# Antibody mutations at a basic helix and its flanking loops in a Weeksella HTH protein

The target, an HTH cro/C1-type domain-containing protein from Weeksella, poses a mixed chemical problem. One helix presents a tyrosine beside positively charged arginine and lysine side chains, while its flanking loops offer polar groups, exposed backbone and nonpolar surface. A binder must accommodate charge and shape together. All structures and binding effects described here are predicted by computation rather than measured.

Target sequence: MKESDKAKRLILFLEEVRLKKNMSRYRLSKLTGLPESTIKRTLDFMNEPLLSNFLKIADALEVKVSAEVLNEASNK

Starting antibody Fv: VH: EVQLVESGGGLVQPGGSLRLSCAASGFTFSKTFMHWVRQAPGKGLEWVGWINPEQGFADYADSVKGRFTISADTSKNTAYLQMNSLRAEDTAVYYCARDLETIDYWGQGTLVTVSS VL: DIQMTQSPSSLSASVGDRVTITCRASQDVNKYLAWYQQKPGKAPKLLIYSASKLQSGVPSRFSGSGSGTDFTLTISSLQPEDFATYYCQQDRYLPLTFGQGTKVEIK

This is the structural model for those sequences.
Amino acid sequence: MKESDKAKRLILFLEEVRLKKNMSRYRLSKLTGLPESTIKRTLDFMNEPLLSNFLKIADALEVKVSAEVLNEASNK
Amino acid sequence: EVQLVESGGGLVQPGGSLRLSCAASGFTFSKTFMHWVRQAPGKGLEWVGWINPEQGFADYADSVKGRFTISADTSKNTAYLQMNSLRAEDTAVYYCARDLETIDYWGQGTLVTVSS
Amino acid sequence: DIQMTQSPSSLSASVGDRVTITCRASQDVNKYLAWYQQKPGKAPKLLIYSASKLQSGVPSRFSGSGSGTDFTLTISSLQPEDFATYYCQQDRYLPLTFGQGTKVEIK
């Protein structure tokens, strides 16, 4: 999977959460402090988003972001 | 005590310019949003635009976009409304208002009259 | 743009009456609805935000209800100082928009 495809999947997930919460881009702009245009460009994946913008949007949507080291095998 | 004091209103001819100021005190200015809302004589309330003072971005109602500019100086706890190409329909009392969770405090307003 | 329509445009009531003002949004605004009171020559004052939350310092006789498109401001027992014009305002989408106002007169 290309790196851009992984980023798009993460952004799609955030957009799905925003829609499920019935949250407007204006309300998200207030919670994140980001311009509404930045919210739109990020959630539409119009360009590669800054990681900081992704994290601000995730936080405002109450989405936990975490990372794990991949195991070679689960039994080790 | 929260205070918002507008100034800079007055009489101006059509096509003219005017700069309004909104001096804020009693709260953390950079952690709020600031709005401009106007009210024509005997009429209702009309949103003009807003600014995030910390980030410096602003947005506007279509009726004023391209003619008005909102700015803020966080070192002076002051928001500004630069009004250019003024028209008679811009005649109104102009309020600045603080937005924390919602617009929760308004200044007393300053009158702008656009007339020949 | 979201149109906010208030009803009635004016009313007269006696001290002690229950007063109800309605506000309808042309689109779903969720709970992002505020009510303001404005007296002649004065700036608006926030009464209710998020449809039903009472602003600090506002008397408990004021209450708000509704969500989506239909909202109500209620004054449970009207007082002489409640003579004013009342505005609803949606806070979900830019541009922020206000109702046309409801003037409350004391008989």
């Amino acid at each position: 999977m290309k790196e851009s495809d992984k980023a798009k999947r993460l952004i799609l997930f955030l957009e799905e959460v925003r829609l499920k919460k019935n949250m407007s881009r204006y309300r998200l702009s207030k919670l994140t402090g980001l311009p509404e245009s930045t919210i739109k460009r990020t959630l539409d994946f119009m360009n590669e988003p800054l990681l900081s913008n992704f994290l601000k949007i995730a936080d405002a949507l109450e989405v936990k972001v975490s990372a794990e080291v991949l195991n070679e095998a689960s039994n080790k | 005590e929260v205070q918002l004091v507008e100034s800079g209103g007055g009489l101006v001819q059509p096509g003219g310019s005017l700069r309004l100021s909104c001096a804020a005190s009693g709260f953390t200015f950079s952690k709020t949003f600031m709005h401009w809302v106007r009210q024509a004589p005997g009429k209702g309330l009309e949103w003009v635009g807003w600014i995030n003072p910390e980030q410096g971005f602003a947005d506007y109602a279509d009726s004023v976009k391209g003619r008005f500019t909102i700015s803020a100086d966080t070192s002076k706890n002051t928001a500004y409304l630069q009004m250019n190409s003024l028209r008679a329909e811009d005649t109104a009392v102009y309020y600045c208002a603080r937005d924390l969770e919602t617009i929760d405090y308004w200044g007393q307003g300053t009158l702008v009259t656009v007339s020949s | 743009d979201i149109q906010m329509t208030q009803s009635p445009s004016s009313l007269s009531a006696s001290v002690g009456d229950r007063v109800t003002i309605t506000c309808r949004a042309s689109q779903d605004v969720n709970k992002y609805l505020a009510w303001y009171q404005q007296k002649p020559g004065k700036a608006p004052k926030l009464l209710i935000y998020s449809a039903s939350k009472l602003q600090s310092g506002v008397p408990s006789r004021f209450s708000g209800s509704g969500s989506g498109t239909d909202f109500t401001l209620t004054i449970s027992s009207l007082q002489p100082e409640d003579f004013a014009t009342y505005y609803c305002q949606q806070d979900r989408y830019l541009p922020l928009t206000f109702g046309q106002g409801t003037k409350v007169e004391i008989k």

Numbering is sequential along each chain. Antibody residues are labelled VH or VL, and unlabelled residues belong to the target. Each variant is made from, and compared with, the best design so far.

## VH Asn52→His

VH Asn52→His, in CDR-H2, is predicted to strengthen binding. The asparagine hydrogen-bonds to the backbone of Gly33, whereas the histidine rests against that residue. Glycine leaves its backbone exposed, so a flat ring may suit it better than a small amide. The mutation is carried forward.

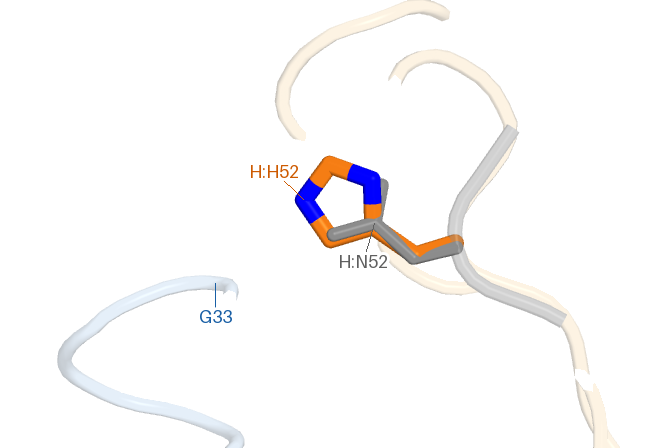
VH Asn52→His beside Gly33, with the old side chain gray, the new one orange and target residues blue. Dashes in these pictures mark polar contacts in a single prediction; only those that persist from model to model count as bonds in the text.

## VL Tyr93→Val

Predicted binding improves with VL Tyr93→Val in CDR-L3. The tyrosine lies against Ser24, while valine only grazes Ser24 and Tyr26. Neighbouring VL Arg92 now packs against Ser24 and loses its hydrogen bond to the Asn22 backbone. The smaller side chain may let the loop settle differently, although the contacts give no clear explanation. Valine is retained.

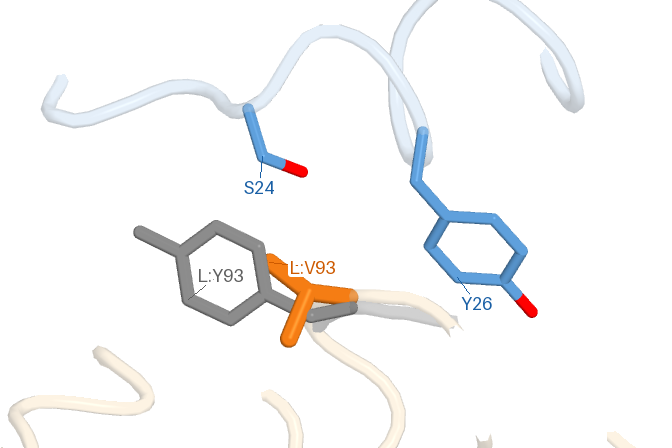
VL Tyr93→Val with Ser24 and Tyr26.

## VH Asp99→Gly

VH Asp99→Gly, in CDR-H3, is predicted to weaken binding greatly. The salt bridge to Lys30 disappears, and glycine makes no lasting contact. VL Arg92 also leaves Ser24. A new salt bridge between VH Glu101 and Arg27 does not compensate, suggesting that Lys30 needs its own acidic partner here. Aspartate stays.

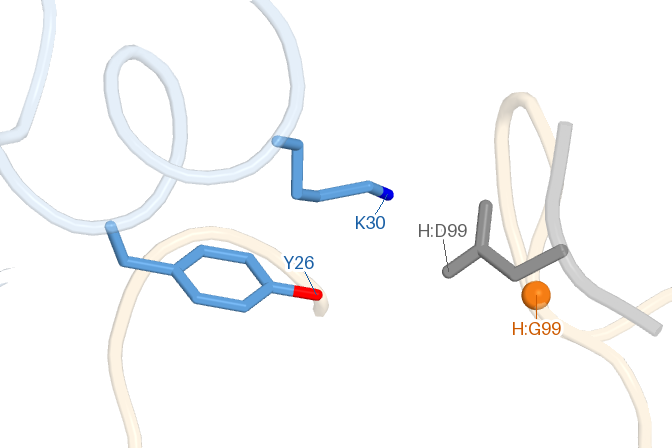
VH Asp99→Gly with Tyr26 and Lys30.

## VL Gln55→Arg

VL Gln55→Arg leaves predicted binding essentially unchanged. Neither side chain at this CDR-L2 position holds a contact with the target, so the added charge is probably too distant to matter. The mutation is not adopted.

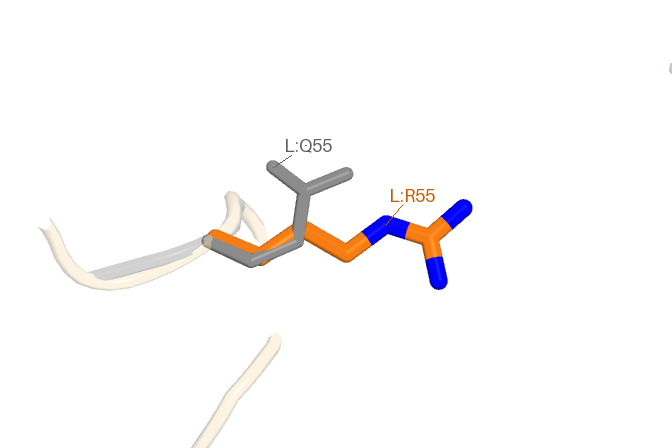
VL Gln55→Arg, with no target residue close enough to be drawn.

## VH Thr32→Val and VL Arg92→Tyr

Together, VH Thr32→Val and VL Arg92→Tyr are predicted to strengthen binding. VH position 32, in CDR-H1, has no stable target contact before or after. VL Tyr92 preserves the arginine's hydrogen bonds to Asn22 and Ser24 and its packing against Ser24, while adding a hydrogen bond to the Asn22 backbone and contact with Met23. VL Asn30 also closes against Asn22.

Tyrosine plausibly covers this loop better and removes a positive charge near a basic site, but neither mutation is tested alone. Both are carried forward.

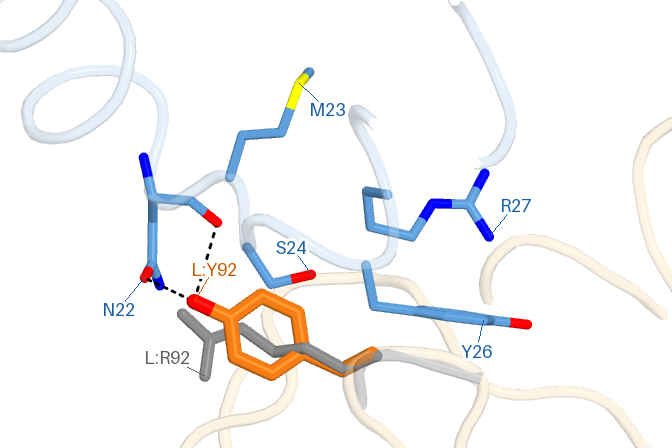
VL Arg92→Tyr with Asn22, Met23, Ser24, Tyr26 and Arg27.

## VH Asp99→Phe

A large loss of predicted binding follows VH Asp99→Phe. The ring lies against Lys30 but cannot replace the salt bridge. VH Trp50 loses contact with Tyr26, VH Glu101 its backbone hydrogen bond to Lys30, and VL Asn30 its packing against Asn22. As with glycine, the missing negative charge is the likely cause, and aspartate remains.

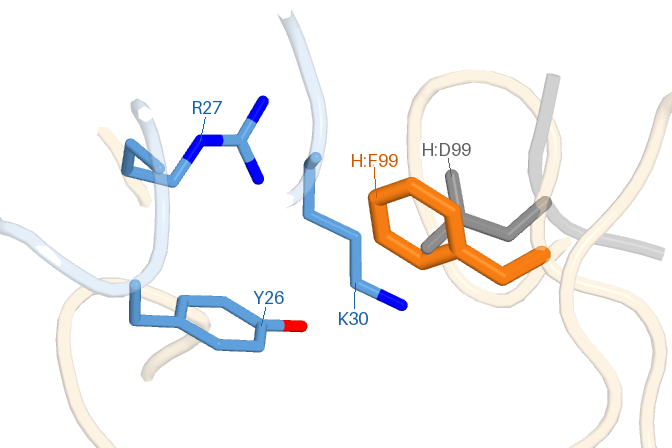
VH Asp99→Phe with Tyr26, Arg27 and Lys30.

## VH Phe57→Pro and VL Tyr92→Ser

Combining VH Phe57→Pro with VL Tyr92→Ser is predicted to weaken binding sharply. In CDR-H2, phenylalanine spans Gly33, Leu34 and Pro35, but proline reaches only Pro35. Serine keeps just the backbone hydrogen bond to Ser24, and VL Asn30 loses its hold on Lys21 and Asn22. VH Phe33 and VH Gln55 gain contacts with Gly33 and Pro35, respectively. Both flanking loops lose an aromatic partner, so either mutation could be responsible. Neither is kept.

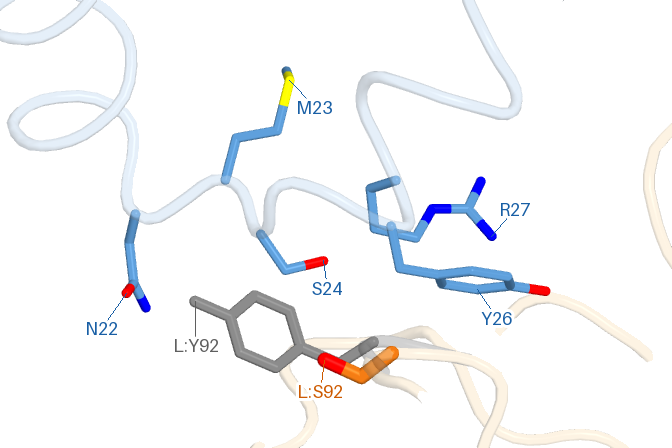
VL Tyr92→Ser with Asn22, Met23, Ser24, Tyr26 and Arg27.

## VL Asp91→Trp

VL Asp91→Trp is predicted to weaken binding severely. This CDR-L3 aspartate forms salt bridges with Arg27 and Lys30, hydrogen-bonds to and packs against Tyr26, and makes a backbone hydrogen bond to Arg27. The variant cannot be placed reliably on the target, so its contacts are unknown. A bulky, neutral ring probably fits neither the space nor the charge, and the variant is dropped.

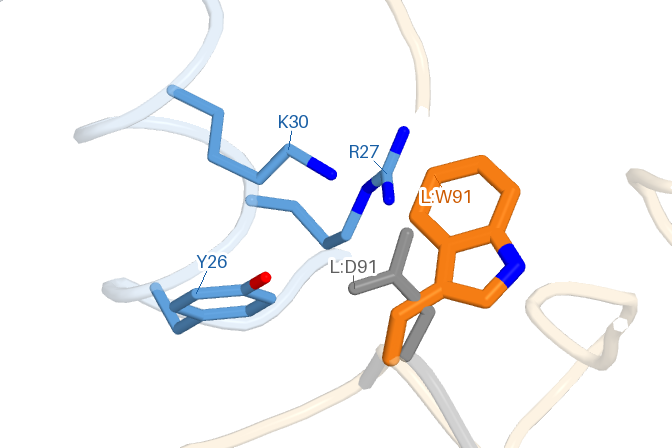
VL Asp91→Trp laid onto the earlier design's pose, with Tyr26, Arg27 and Lys30.

## VH Thr102→Ser

Predicted binding is about the same after VH Thr102→Ser in CDR-H3. Both side chains merely brush Lys30, so the threonine methyl group appears to contribute little. Threonine stays.

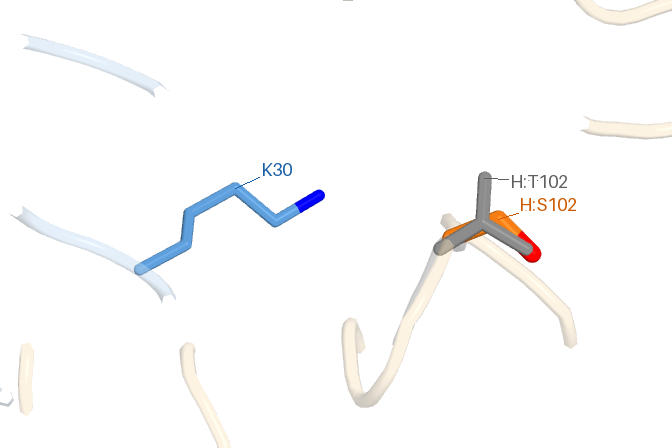
VH Thr102→Ser with Lys30.

## VH Gln55→Thr and VL Tyr32→Trp

The pair VH Gln55→Thr and VL Tyr32→Trp is predicted to weaken binding substantially. In CDR-H2, a glancing contact shifts from Gly33 to Pro35, and nearby VH Phe57 loses Gly33 and Leu34. In CDR-L1, tryptophan rests against Arg27 as tyrosine does. Poorer coverage of the Gly33 loop may explain the loss, but it cannot be assigned to either mutation. Both are discarded.

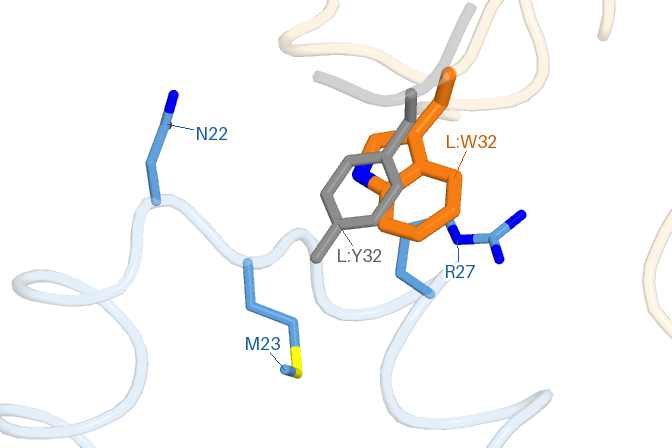
VL Tyr32→Trp with Asn22, Met23 and Arg27.

## VH Phe33→Val and VL Asp91→Val

With VH Phe33→Val and VL Asp91→Val, predicted binding falls steeply. In CDR-H1, valine scarcely reaches Lys30, which the phenylalanine packs against. VL Val91 keeps only the backbone hydrogen bond to Arg27, losing the salt bridges and the Tyr26 contacts. Contacts with Lys21, Asn22 and Met23 also thin out, while VH gains packing at Ser29, Lys30 and Gly33. The lost charge is a plausible cause, consistent with the tryptophan variant, although the smaller VH side chain may contribute. Neither mutation is adopted.

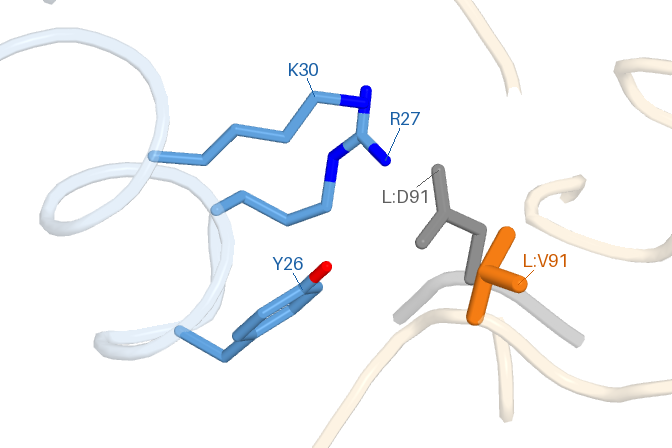
VL Asp91→Val with Tyr26, Arg27 and Lys30.

## VL Tyr32→His

On its own, VL Tyr32→His is predicted to weaken binding. Histidine still lies against Arg27 and even adds a hydrogen bond to it, so the contacts do not explain the result. Tyrosine's ring may simply match the arginine's flat, charged group better, and it is retained.

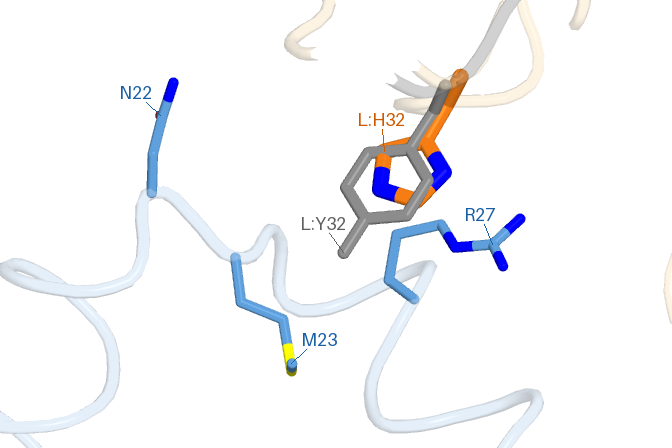
VL Tyr32→His with Asn22, Met23 and Arg27.

## VH Phe33→Ile

The prediction for VH Phe33→Ile is weaker binding. Isoleucine maintains contact with Lys30, but VH His52 no longer packs against Gly33, nor VL Asp91 against Tyr26. A flat ring may support the neighbouring contacts better than a branched side chain, which would also fit the valine variant. Phenylalanine remains.

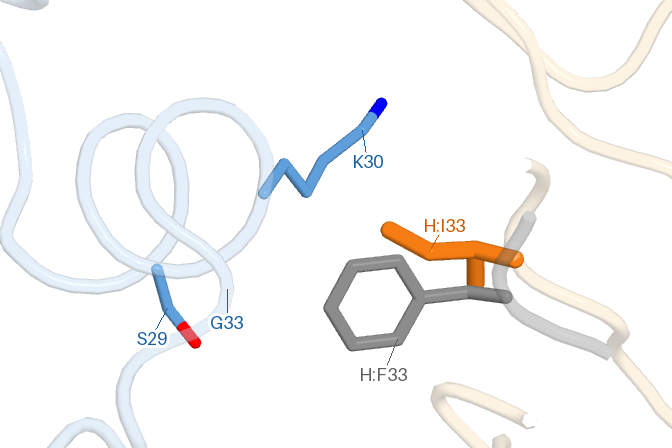
VH Phe33→Ile with Ser29, Lys30 and Gly33.

## VL Leu96→Tyr

VL Leu96→Tyr, in CDR-L3, is predicted to weaken binding. Tyrosine keeps the leucine's packing against Tyr26 and adds a hydrogen bond to it, but VL Asp91 loses its own bond to Tyr26 and VH His52 leaves Gly33. VH Glu101 gains a backbone hydrogen bond to Arg27, and VH Asp59 no longer sits near the like charge of Glu36. These apparent benefits seem insufficient to offset disturbing the established contacts, so leucine stays.

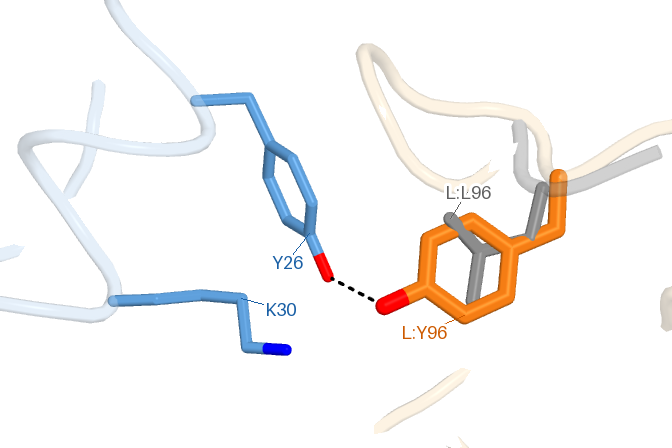
VL Leu96→Tyr with Tyr26 and Lys30.

## VH Phe57→Met and VL Leu94→Phe

Much weaker binding is predicted when VH Phe57→Met accompanies VL Leu94→Phe. Methionine gives up Gly33, Leu34 and Pro35 and only skims Ser37. In CDR-L3, phenylalanine extends the leucine's contact with Tyr26 to Glu36, while VL Asn30 loses packing against Asn22. As in the proline variant, the missing VH ring is a suspect, but the paired mutation prevents a firm conclusion. The pair is set aside.

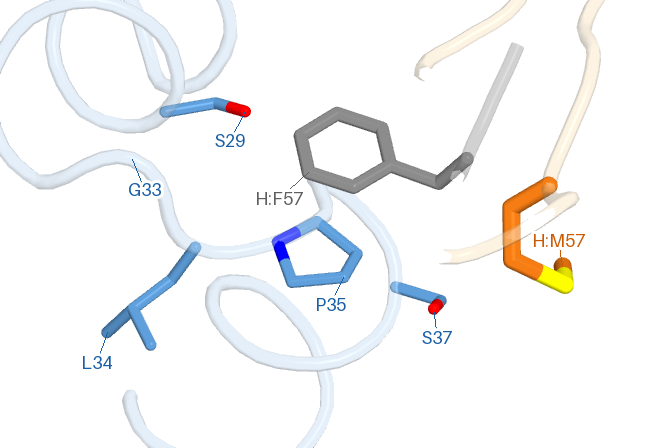
VH Phe57→Met with Ser29, Gly33, Leu34, Pro35 and Ser37.

## VH Phe57→Trp

VH Phe57→Trp has no clear effect on predicted binding. Tryptophan covers the same stretch from Gly33 to Pro35 and adds a hydrogen bond to the Gly33 backbone. Aromatic coverage appears to matter more than the extra bond. Phenylalanine is kept.

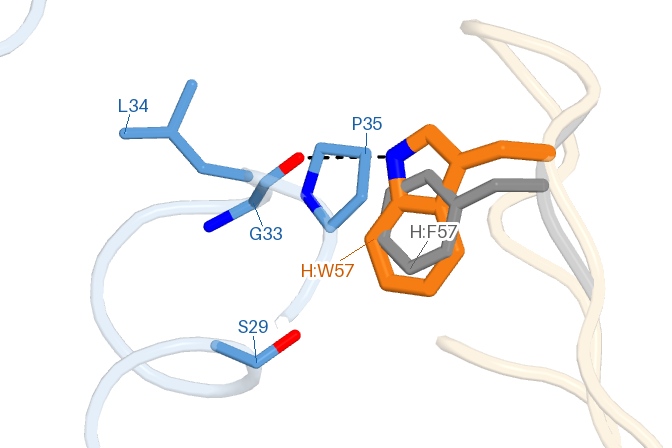
VH Phe57→Trp with Ser29, Gly33, Leu34 and Pro35.

## VL Asp28→Asn

With VL Asp28→Asn in CDR-L1, predicted binding holds roughly steady. Either side chain hydrogen-bonds to Asn22, suggesting that this contact needs polarity but not charge. Packing of VL Asn30 against Asn22 and of VL Tyr92 against Met23 is lost without evident cost. The mutation is not carried forward.

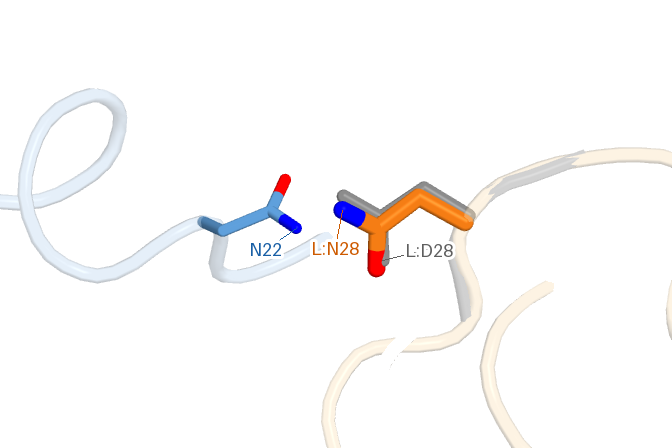
VL Asp28→Asn with Asn22.

## The final design

The best design overall carries VH Thr32→Val, VH Asn52→His, VL Arg92→Tyr and VL Tyr93→Val. It is predicted to bind far more strongly than the starting antibody, and its interface is modelled with confidence.

Final sequences: VH: EVQLVESGGGLVQPGGSLRLSCAASGFTFSKVFMHWVRQAPGKGLEWVGWIHPEQGFADYADSVKGRFTISADTSKNTAYLQMNSLRAEDTAVYYCARDLETIDYWGQGTLVTVSS VL: DIQMTQSPSSLSASVGDRVTITCRASQDVNKYLAWYQQKPGKAPKLLIYSASKLQSGVPSRFSGSGSGTDFTLTISSLQPEDFATYYCQQDYVLPLTFGQGTKVEIK

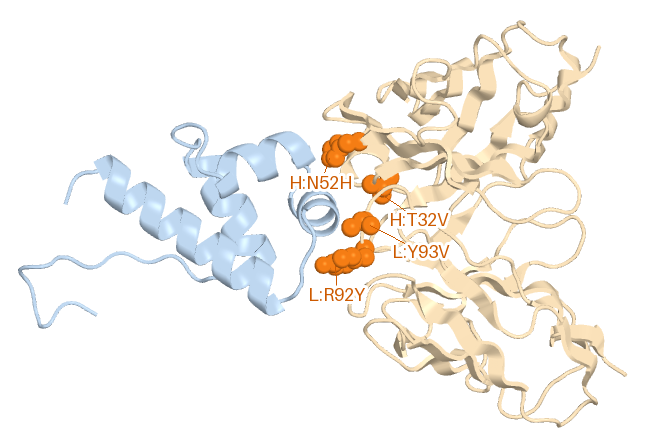
The final complex, with the target pale blue, the binder pale orange and side chains that differ from the start shown as orange spheres.

## What this target wants from a binder

At the central helix, the predictions favor acidic side chains surrounded by nonpolar ones. VH Asp99 pairs with Lys30, and VL Asp91 engages Tyr26, Arg27 and Lys30. Around them, VH Phe33 and VH Trp50 flank Lys30, VL Tyr32 meets Arg27, and the leucines at VL 94 and 96 lie against Tyr26.

At the flanking loops, the predictions favor rings: histidine at VH 52 and phenylalanine or tryptophan at VH 57 along Gly33 to Pro35, and probably tyrosine at VL 92 along Asn22 to Ser24. Valine is preferred to tyrosine at VL 93, and VL 28 accepts aspartate or asparagine.

The changes to avoid are removing either central aspartate, replacing the rings at VH 33 or VL 32 with smaller side chains, and placing tyrosine at VL 96. An added hydrogen bond does not by itself improve predicted binding here, and the peripheral mutations tried at VL 55 and VH 102 make little difference.